Client: The target is an SHSP domain-containing protein from the TACK group: MVDQIKLSMDIPGVEKKNLELKVSEKTVIVRASAVIGKRNVHYYRRIDLPVEIDPDSVKARLTAGVLEITARIKPRGFREVTVE

The starting antibody Fv is: VH: EVQLVESGGGLVQPGGSLRLSCAASGFTISEYDIHWVRQAPGKGLEWVARILPQYGYRNYADSVKGRFTISADTSKNTAYLQMNSLRAEDTAVYYCARNDFYNLSGYLDYWGQGTLVTVSS VL: DIQMTQSPSSLSASVGDRVTITCRASQDIYQNLAWYQQKPGKAPKLLIYSGDSLQSGVPSRFSGSGSGTDFTLTISSLQPEDFATYYCQQDIGSPPTFGQGTKVEIK

Folding the sequences together gives this model.
């Protein structure tokens, strides 16, 4: 079953309060920050998707410096229409 | 070892057709995004097309839209570029390249050696 | 489309020199920039991804910096095998676009 997509991103040192994730049907934007040692580290990444996703289905989890994102791929529906 | 090997290039007249192949080894193409990038003689790199083979999602540069079709056969671990209505401007070395799309990235980490397409009368 | 402009178009340098190549995007591309090296008759090879991250197997004399619109590739001590053409690429993907290239030649 390939009706879901799973994406990941390594963002070591980032706490959830310093992570912003925005999604649309066609775009994922990650903005995050951390302090590692004495350096300020910024993550600012955008990827335009070749598949359309359902933004309301998106779930995200940050574990051990890895951001994991799952989303359902938007169904490509045809509706049969009766001609009168 | 990750490898991509292009084939199918050659000499063709304007208006003709060619099909390029990109055979992958060392990875499963359904787990990646596959791109075609071309380079005209003495010129820079121009993106052509991409496919996400697991879902069949495709995109094309405006310069080739309607004339080129990207596809994949995951059972053969191979991507294809069908090129129709070829023009002199399509003369280039054609590379296939891999992007680890599922790692939220867009850069091309491995490239094939390229195959030359020459469109000339 | 996002235009990528490299500077200079070419340069001559000696082994051991510090070399700097710049890349400017026509709009904010965040950290979505990659650098590639291409030797004559060969395919491009990824050097730097995400603006400043070194690809595995690439010598540490290569480094990248920048974000937003202005990016730099630096070779700290040029080696004979570094004479090549270098390309930047924005990898947001709408569509992906490349700089016109910078040729680094032996002096």
């Amino acid at each position: 079953m390939v009706d879901q997509i799973k994406l990941s991103m390594d963002i070591p040192g980032v706490e959830k309060k310093n992570l912003e994730l925005k999604v649309s049907e066609k775009t994922v934007i990650v903005r995050a920050s951390a302090v590692i040692g004495k350096r300020n580290v910024h993550y600012y990444r955008r990827i335009d998707l070749p598949v359309e996703i359902d933004p309301d289905s998106v779930k995200a989890r940050l574990t051990a410096g890895v951001l994991e994102i799952t989303a359902r791929i938007k169904p490509r529906g045809f509706r049969e229409v009766t001609v009168e | 070892e990750v490898q991509l090997v292009e084939s199918g290039g050659g000499l063709v007249q304007p208006g003709g057709s060619l099909r390029l192949s990109c055979a992958a080894s060392g990875f499963t193409i359904s787990e990646y995004d596959i791109h075609w990038v071309r380079q005209a003689p003495g010129k820079g790199l121009e993106w052509v097309a991409r496919i996400l083979p697991q879902y069949g999602y495709r995109n094309y540069a405006d310069s080739v839209k309607g004339r080129f079709t990207i596809s994949a056969d995951t059972s053969k671990n191979t991507a294809y570029l069908q090129m129709n209505s070829l023009r002199a401007e399509d003369t280039a070395v054609y590379y296939c390249a891999r992007n680890d799309f599922y790692n939220l990235s867009g850069y091309l980490d491995y490239w094939g050696q390229g195959t030359l397409v020459t469109v000339s009368s | 489309d996002i235009q990528m402009t490299q500077s200079p178009s070419s340069l001559s340098a000696s082994v051991g020199d510090r070399v700097t190549i710049t890349c400017r995007a026509s709009q904010d591309i965040y950290q979505n920039l990659a650098w590639y090296q291409q030797k004559p008759g060969k395919a491009p090879k990824l050097l730097i991804y995400s603006g400043d991250s070194l690809q595995s197997g690439v010598p540490s004399r290569f480094s990248g910096s920048g974000s937003g619109t202005d990016f730099t590739l630096t070779i700290s001590s040029l080696q004979p095998e570094d004479f090549a053409t270098y390309y930047c690429q924005q990898d947001i993907g709408s569509p992906p676009t490349f700089g016109q290239g910078t040729k680094v030649e032996i002096k």

Consultant: Every structure and every change in binding discussed here is a prediction, not a measurement.

Client: Numbering each chain sequentially, what does heavy-chain Y55L do?

Consultant: It is predicted to destabilize the complex severely. The tyrosine rests against target V2 and I73 and hydrogen-bonds to the backbone of target Q4. The mutant has no reliable binding pose, perhaps because leucine has neither the ring's reach nor its hydroxyl.

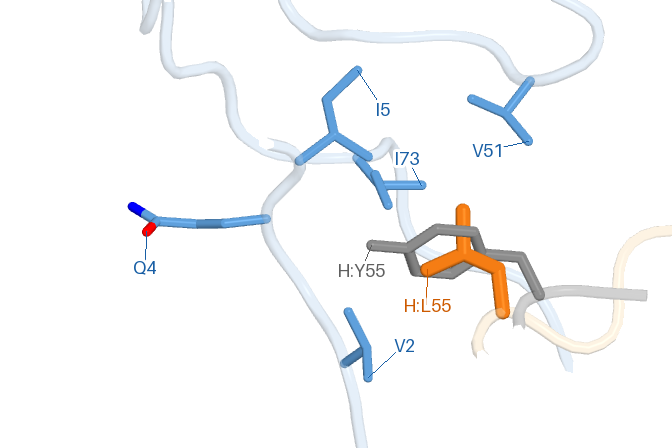
Heavy-chain Y55L, with the old side chain gray, the new one orange, and target V2, Q4, I5, V51 and I73 blue. The close-ups each come from a single predicted structure, whose polar contacts are dashed; the text counts only contacts that most of the models share.

Client: What about light-chain G93R?

Consultant: This mutation is predicted to destabilize the complex. Glycine only grazes target D48, whereas arginine lands near target R46, so repulsion between positive charges is a likely cause.

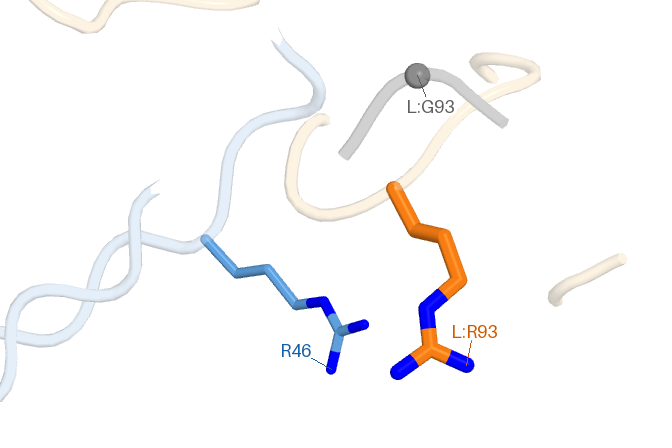
Light-chain G93R beside target R46.

Client: And heavy-chain L52Q?

Consultant: Strong destabilization is predicted. Leucine makes only light contact with target P50 and V51, yet with glutamine the antibody cannot be placed with confidence. A polar amide may suit that nonpolar patch poorly.

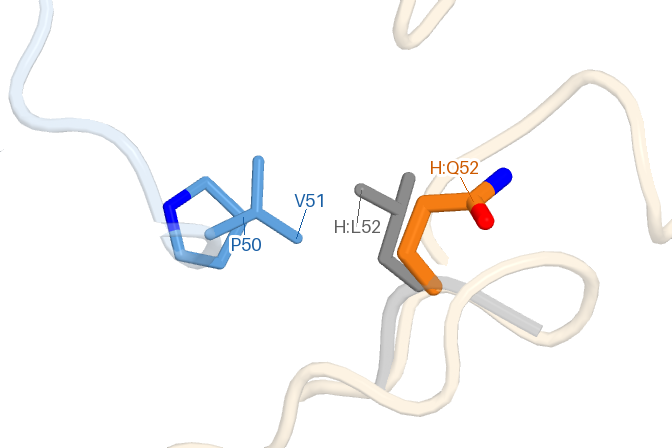
Heavy-chain L52Q, overlaid on the earlier pose, with target P50 and V51.

Client: How does light-chain Y30S fare?

Consultant: It is predicted to destabilize the complex greatly. Tyrosine lies against target Y44 and R46, and the mutant yields no dependable pose. Serine is probably too small to replace the ring's broad surface.

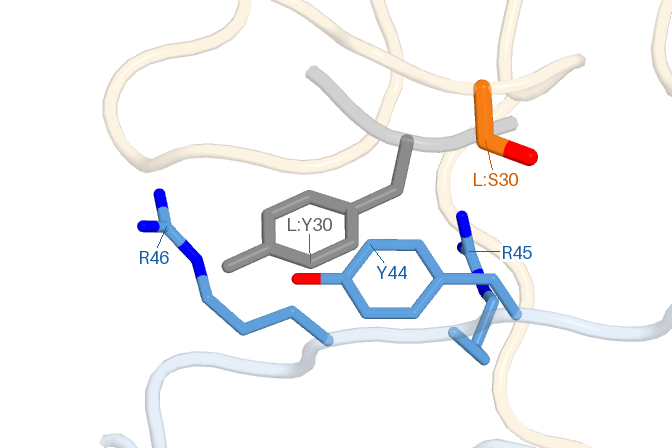
Light-chain Y30S with target Y44, R45 and R46.

Client: What happens with heavy-chain Y57F/N103R?

Consultant: The pair is predicted to stabilize the complex and becomes the incumbent. Without its hydroxyl, heavy-chain residue 57 still packs against target P50, though no longer V51. At position 103, asparagine only brushes target S8, M9 and R45, while the longer, positive arginine forms a salt bridge with target D10. That bridge may help, but the two mutations arrive together, so neither can take the credit.

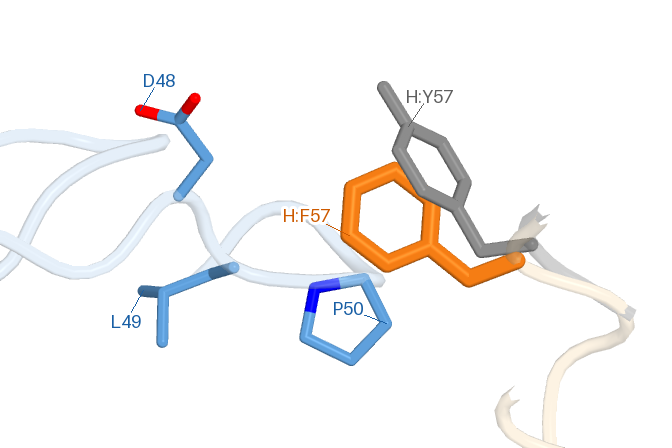
Heavy-chain Y57F, with the old binder overlaid on the new pose, near target D48, L49 and P50.

Client: What does light-chain I92N do on that background?

Consultant: The prediction is a less stable complex. Isoleucine has no consistent target contact in the incumbent, while asparagine packs against target R46 and makes a backbone hydrogen bond with it. These added contacts do not explain the loss.

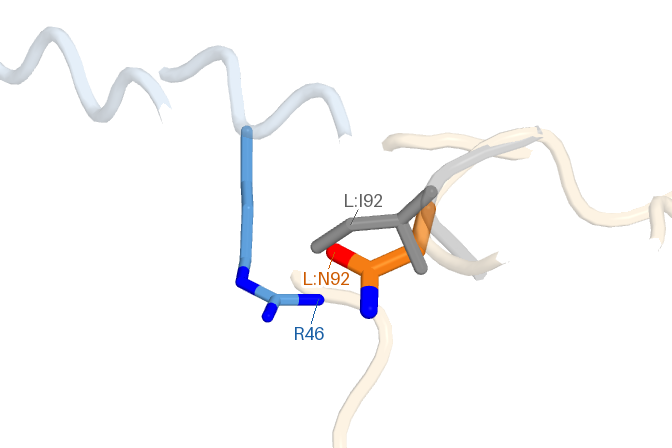
Light-chain I92N, with the old binder overlaid on the new pose, beside target R46.

Client: And heavy-chain Y55W/Y102L?

Consultant: Together they are predicted to destabilize the complex. Tryptophan packs against target I5 and I73, which the incumbent's Y55 hardly reaches. Leucine at 102 keeps the backbone hydrogen bond with target S8 and also meets I5. More nonpolar contact thus brings no predicted benefit, and either mutation could be responsible.

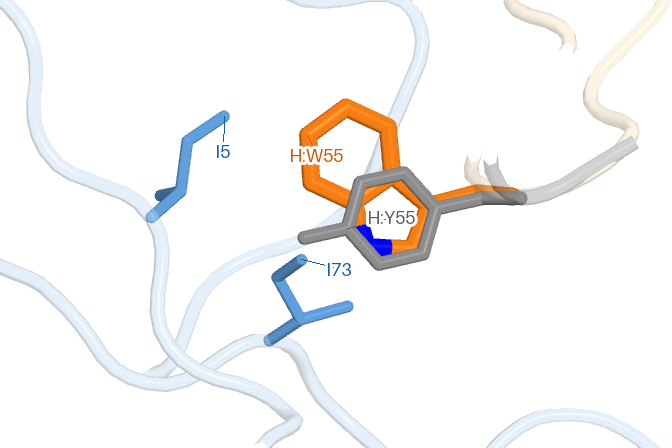
Heavy-chain Y55W, with the old binder overlaid on the new pose, near target I5 and I73.

Client: What about heavy-chain S105T?

Consultant: This mutant is predicted to stabilize the complex and takes over as the incumbent. Both serine and threonine just skim target R45, so the contacts offer no explanation. Threonine's branched side chain might steady the CDR-H3 loop.

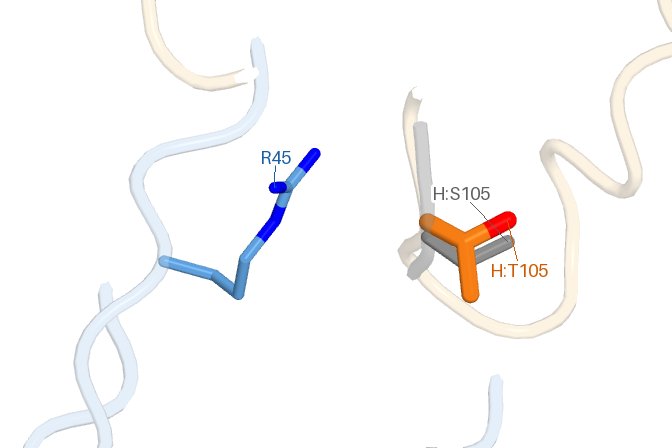
Heavy-chain S105T beside target R45.

Client: How about heavy-chain F101T with light-chain Y30R?

Consultant: That combination is predicted to destabilize the complex sharply. In the incumbent, heavy-chain F101 sits against target I47 and P50, and light-chain Y30 against target Y44. With a small polar residue and a charged one in their places, no trustworthy pose emerges. Lost aromatic packing is a plausible cause, though each mutation's share is unknown.

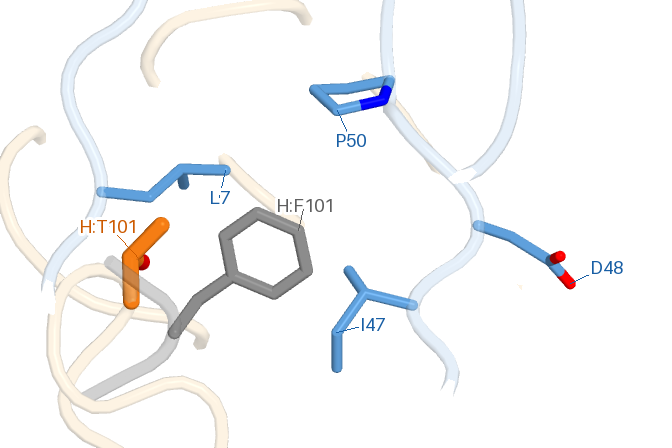
Heavy-chain F101T, overlaid on the earlier pose, with target L7, I47, D48 and P50.

Client: What comes of light-chain D52S?

Consultant: It is predicted to stabilize the complex, so it joins the incumbent. The mutation removes a negative charge from CDR-L2, but neither residue keeps a contact with the target, leaving the gain unexplained.

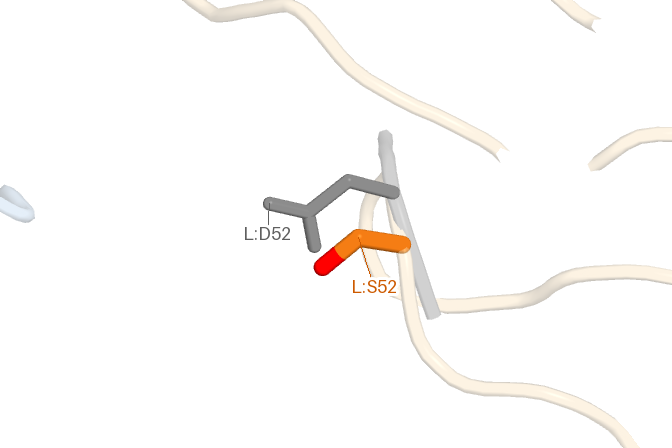
Light-chain D52S, with no target residue close enough to draw.

Client: And light-chain Q31Y/D91E?

Consultant: A large destabilization is predicted. Light-chain residue 31 moves its packing from target Y43 to Y44. Light-chain D91 has a salt bridge and a backbone hydrogen bond with target R45, whereas glutamate loses both and merely grazes target I47. The pose also shifts, drawing heavy-chain Y55 off target P50 and V51. Glutamate keeps the charge but may be too long for the site, although the bulky tyrosine could equally be to blame.

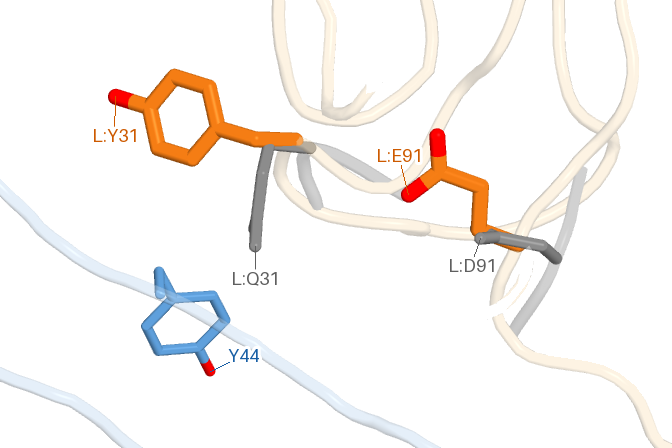
Light-chain Q31Y/D91E, with the old binder overlaid on the new pose, near target Y44.

Client: What does heavy-chain R103Y do?

Consultant: It is predicted to destabilize the complex heavily. Arginine hydrogen-bonds to target S8 and forms a salt bridge with target D10. Tyrosine retains only a faint contact with S8, and the pose shifts. A rigid, neutral ring may be a poor substitute for a flexible, positive side chain near this acidic residue.

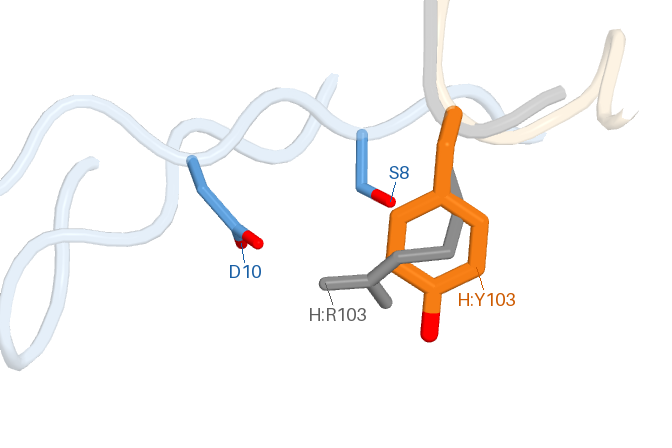
Heavy-chain R103Y with target S8 and D10.

Client: How does heavy-chain L104I compare?

Consultant: Predicted stability is essentially unchanged, and the incumbent stays. Both isomers nestle against target L7, S8, M9 and I47 and pair with the S8 backbone. Isoleucine trades a backbone hydrogen bond to target R45 for packing against it, apparently an even exchange.

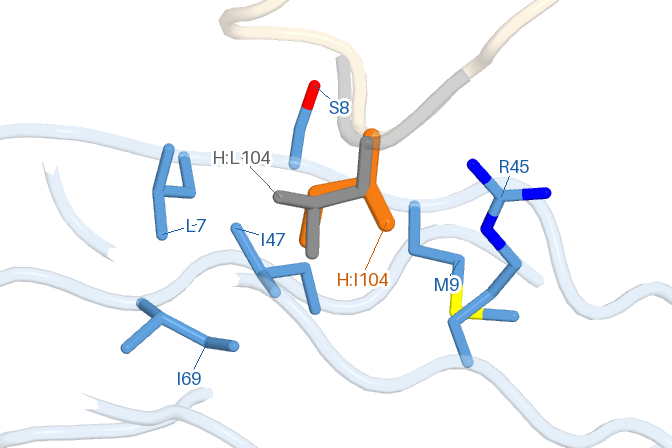
Heavy-chain L104I among target L7, S8, M9, R45, I47 and I69.

Client: And heavy-chain L104M?

Consultant: This one is predicted to stabilize the complex and becomes the incumbent. Methionine keeps leucine's packing against target L7, S8, M9 and I47, along with the backbone hydrogen bonds to S8 and R45. Since the partners are the same, the reason is uncertain. Its longer, unbranched side chain may fit this hydrophobic surface better than leucine or isoleucine.

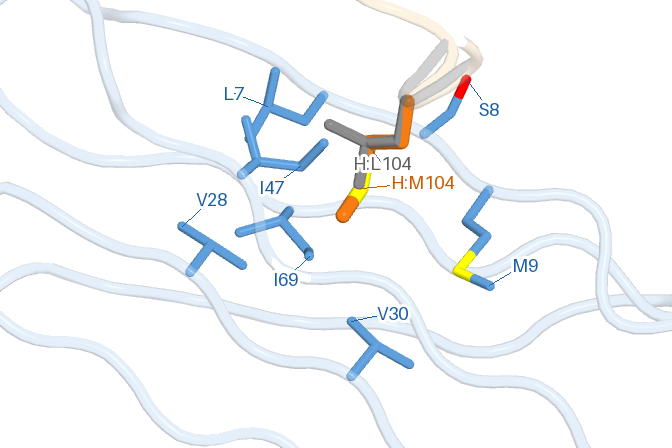
Heavy-chain L104M among target L7, S8, M9, V28, V30, I47 and I69.

Client: What about light-chain S94I?

Consultant: It is predicted neither to stabilize nor to destabilize the complex appreciably, so it is not kept. Neither residue engages the target steadily, which suggests the added hydrophobic bulk has nothing to cover. Elsewhere, heavy-chain M104 loses its backbone bond with target S8 and light-chain Q31 its packing with target V41, at no evident cost.

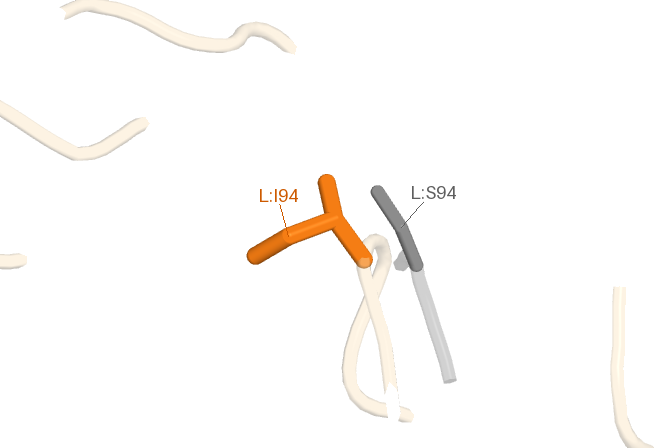
Light-chain S94I, with no target residue near enough to show.

Client: How does heavy-chain R103K fare?

Consultant: The complex is predicted to be about as stable as before, and the incumbent keeps arginine. Lysine loses the salt bridge with target D10 and only brushes target S8 and M9, while heavy-chain M104 loses its backbone bond with S8. The bridge itself therefore seems dispensable. Given the tyrosine result, positive charge or flexibility may matter more.

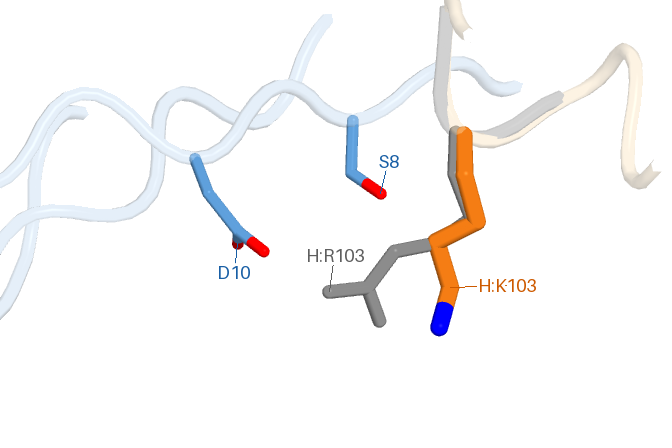
Heavy-chain R103K with target S8 and D10.

Client: Which design comes out best overall?

Consultant: The one carrying heavy-chain Y57F/N103R/L104M/S105T and light-chain D52S. It has a confidently modelled interface and is predicted to form a far more stable complex than the starting antibody.

Its sequence is: VH: EVQLVESGGGLVQPGGSLRLSCAASGFTISEYDIHWVRQAPGKGLEWVARILPQYGFRNYADSVKGRFTISADTSKNTAYLQMNSLRAEDTAVYYCARNDFYRMTGYLDYWGQGTLVTVSS VL: DIQMTQSPSSLSASVGDRVTITCRASQDIYQNLAWYQQKPGKAPKLLIYSGSSLQSGVPSRFSGSGSGTDFTLTISSLQPEDFATYYCQQDIGSPPTFGQGTKVEIK

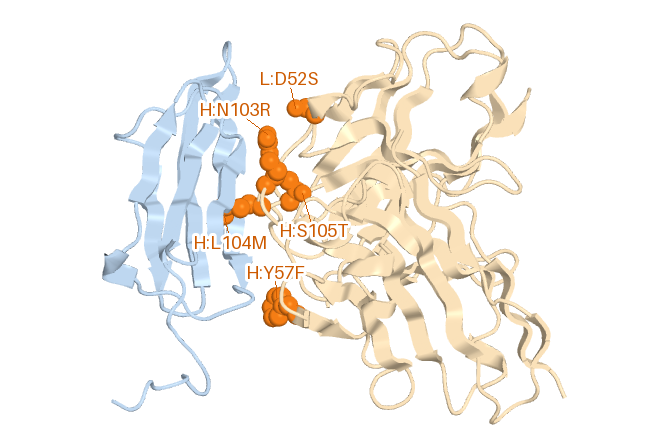
The whole final complex, with the target pale blue, the binder pale orange and the side chains that differ from the start as orange spheres.

Client: So what does this target want from a binder?

Consultant: The predictions favor a CDR-H3 that pairs with the backbone of target S8 and covers the nearby nonpolar surface. At heavy-chain 104, a hydrophobic side chain meets target L7, M9 and I47, with methionine the best of those tried. At heavy-chain 103, near target D10, they favor arginine or lysine over tyrosine.

Around target P50, the favored design places nonpolar and aromatic residues: heavy-chain L52, Y55, F57 and F101. Light-chain Y30 lays its ring against target H42 and Y44, while light-chain N32 and D91 give target R45 polar and acidic partners. The evidence for heavy-chain F57 and F101 and light-chain D91 comes only from contacts and paired mutations. Heavy-chain T105 and light-chain S52 are also preferred, despite little or no contact.

The predictions argue against shrinking heavy-chain Y55 or light-chain Y30, putting polar amides at heavy-chain 52 or light-chain 92, and bringing a positive charge near target R46 from light-chain 93. Extra contacts alone are no guarantee of better predicted binding.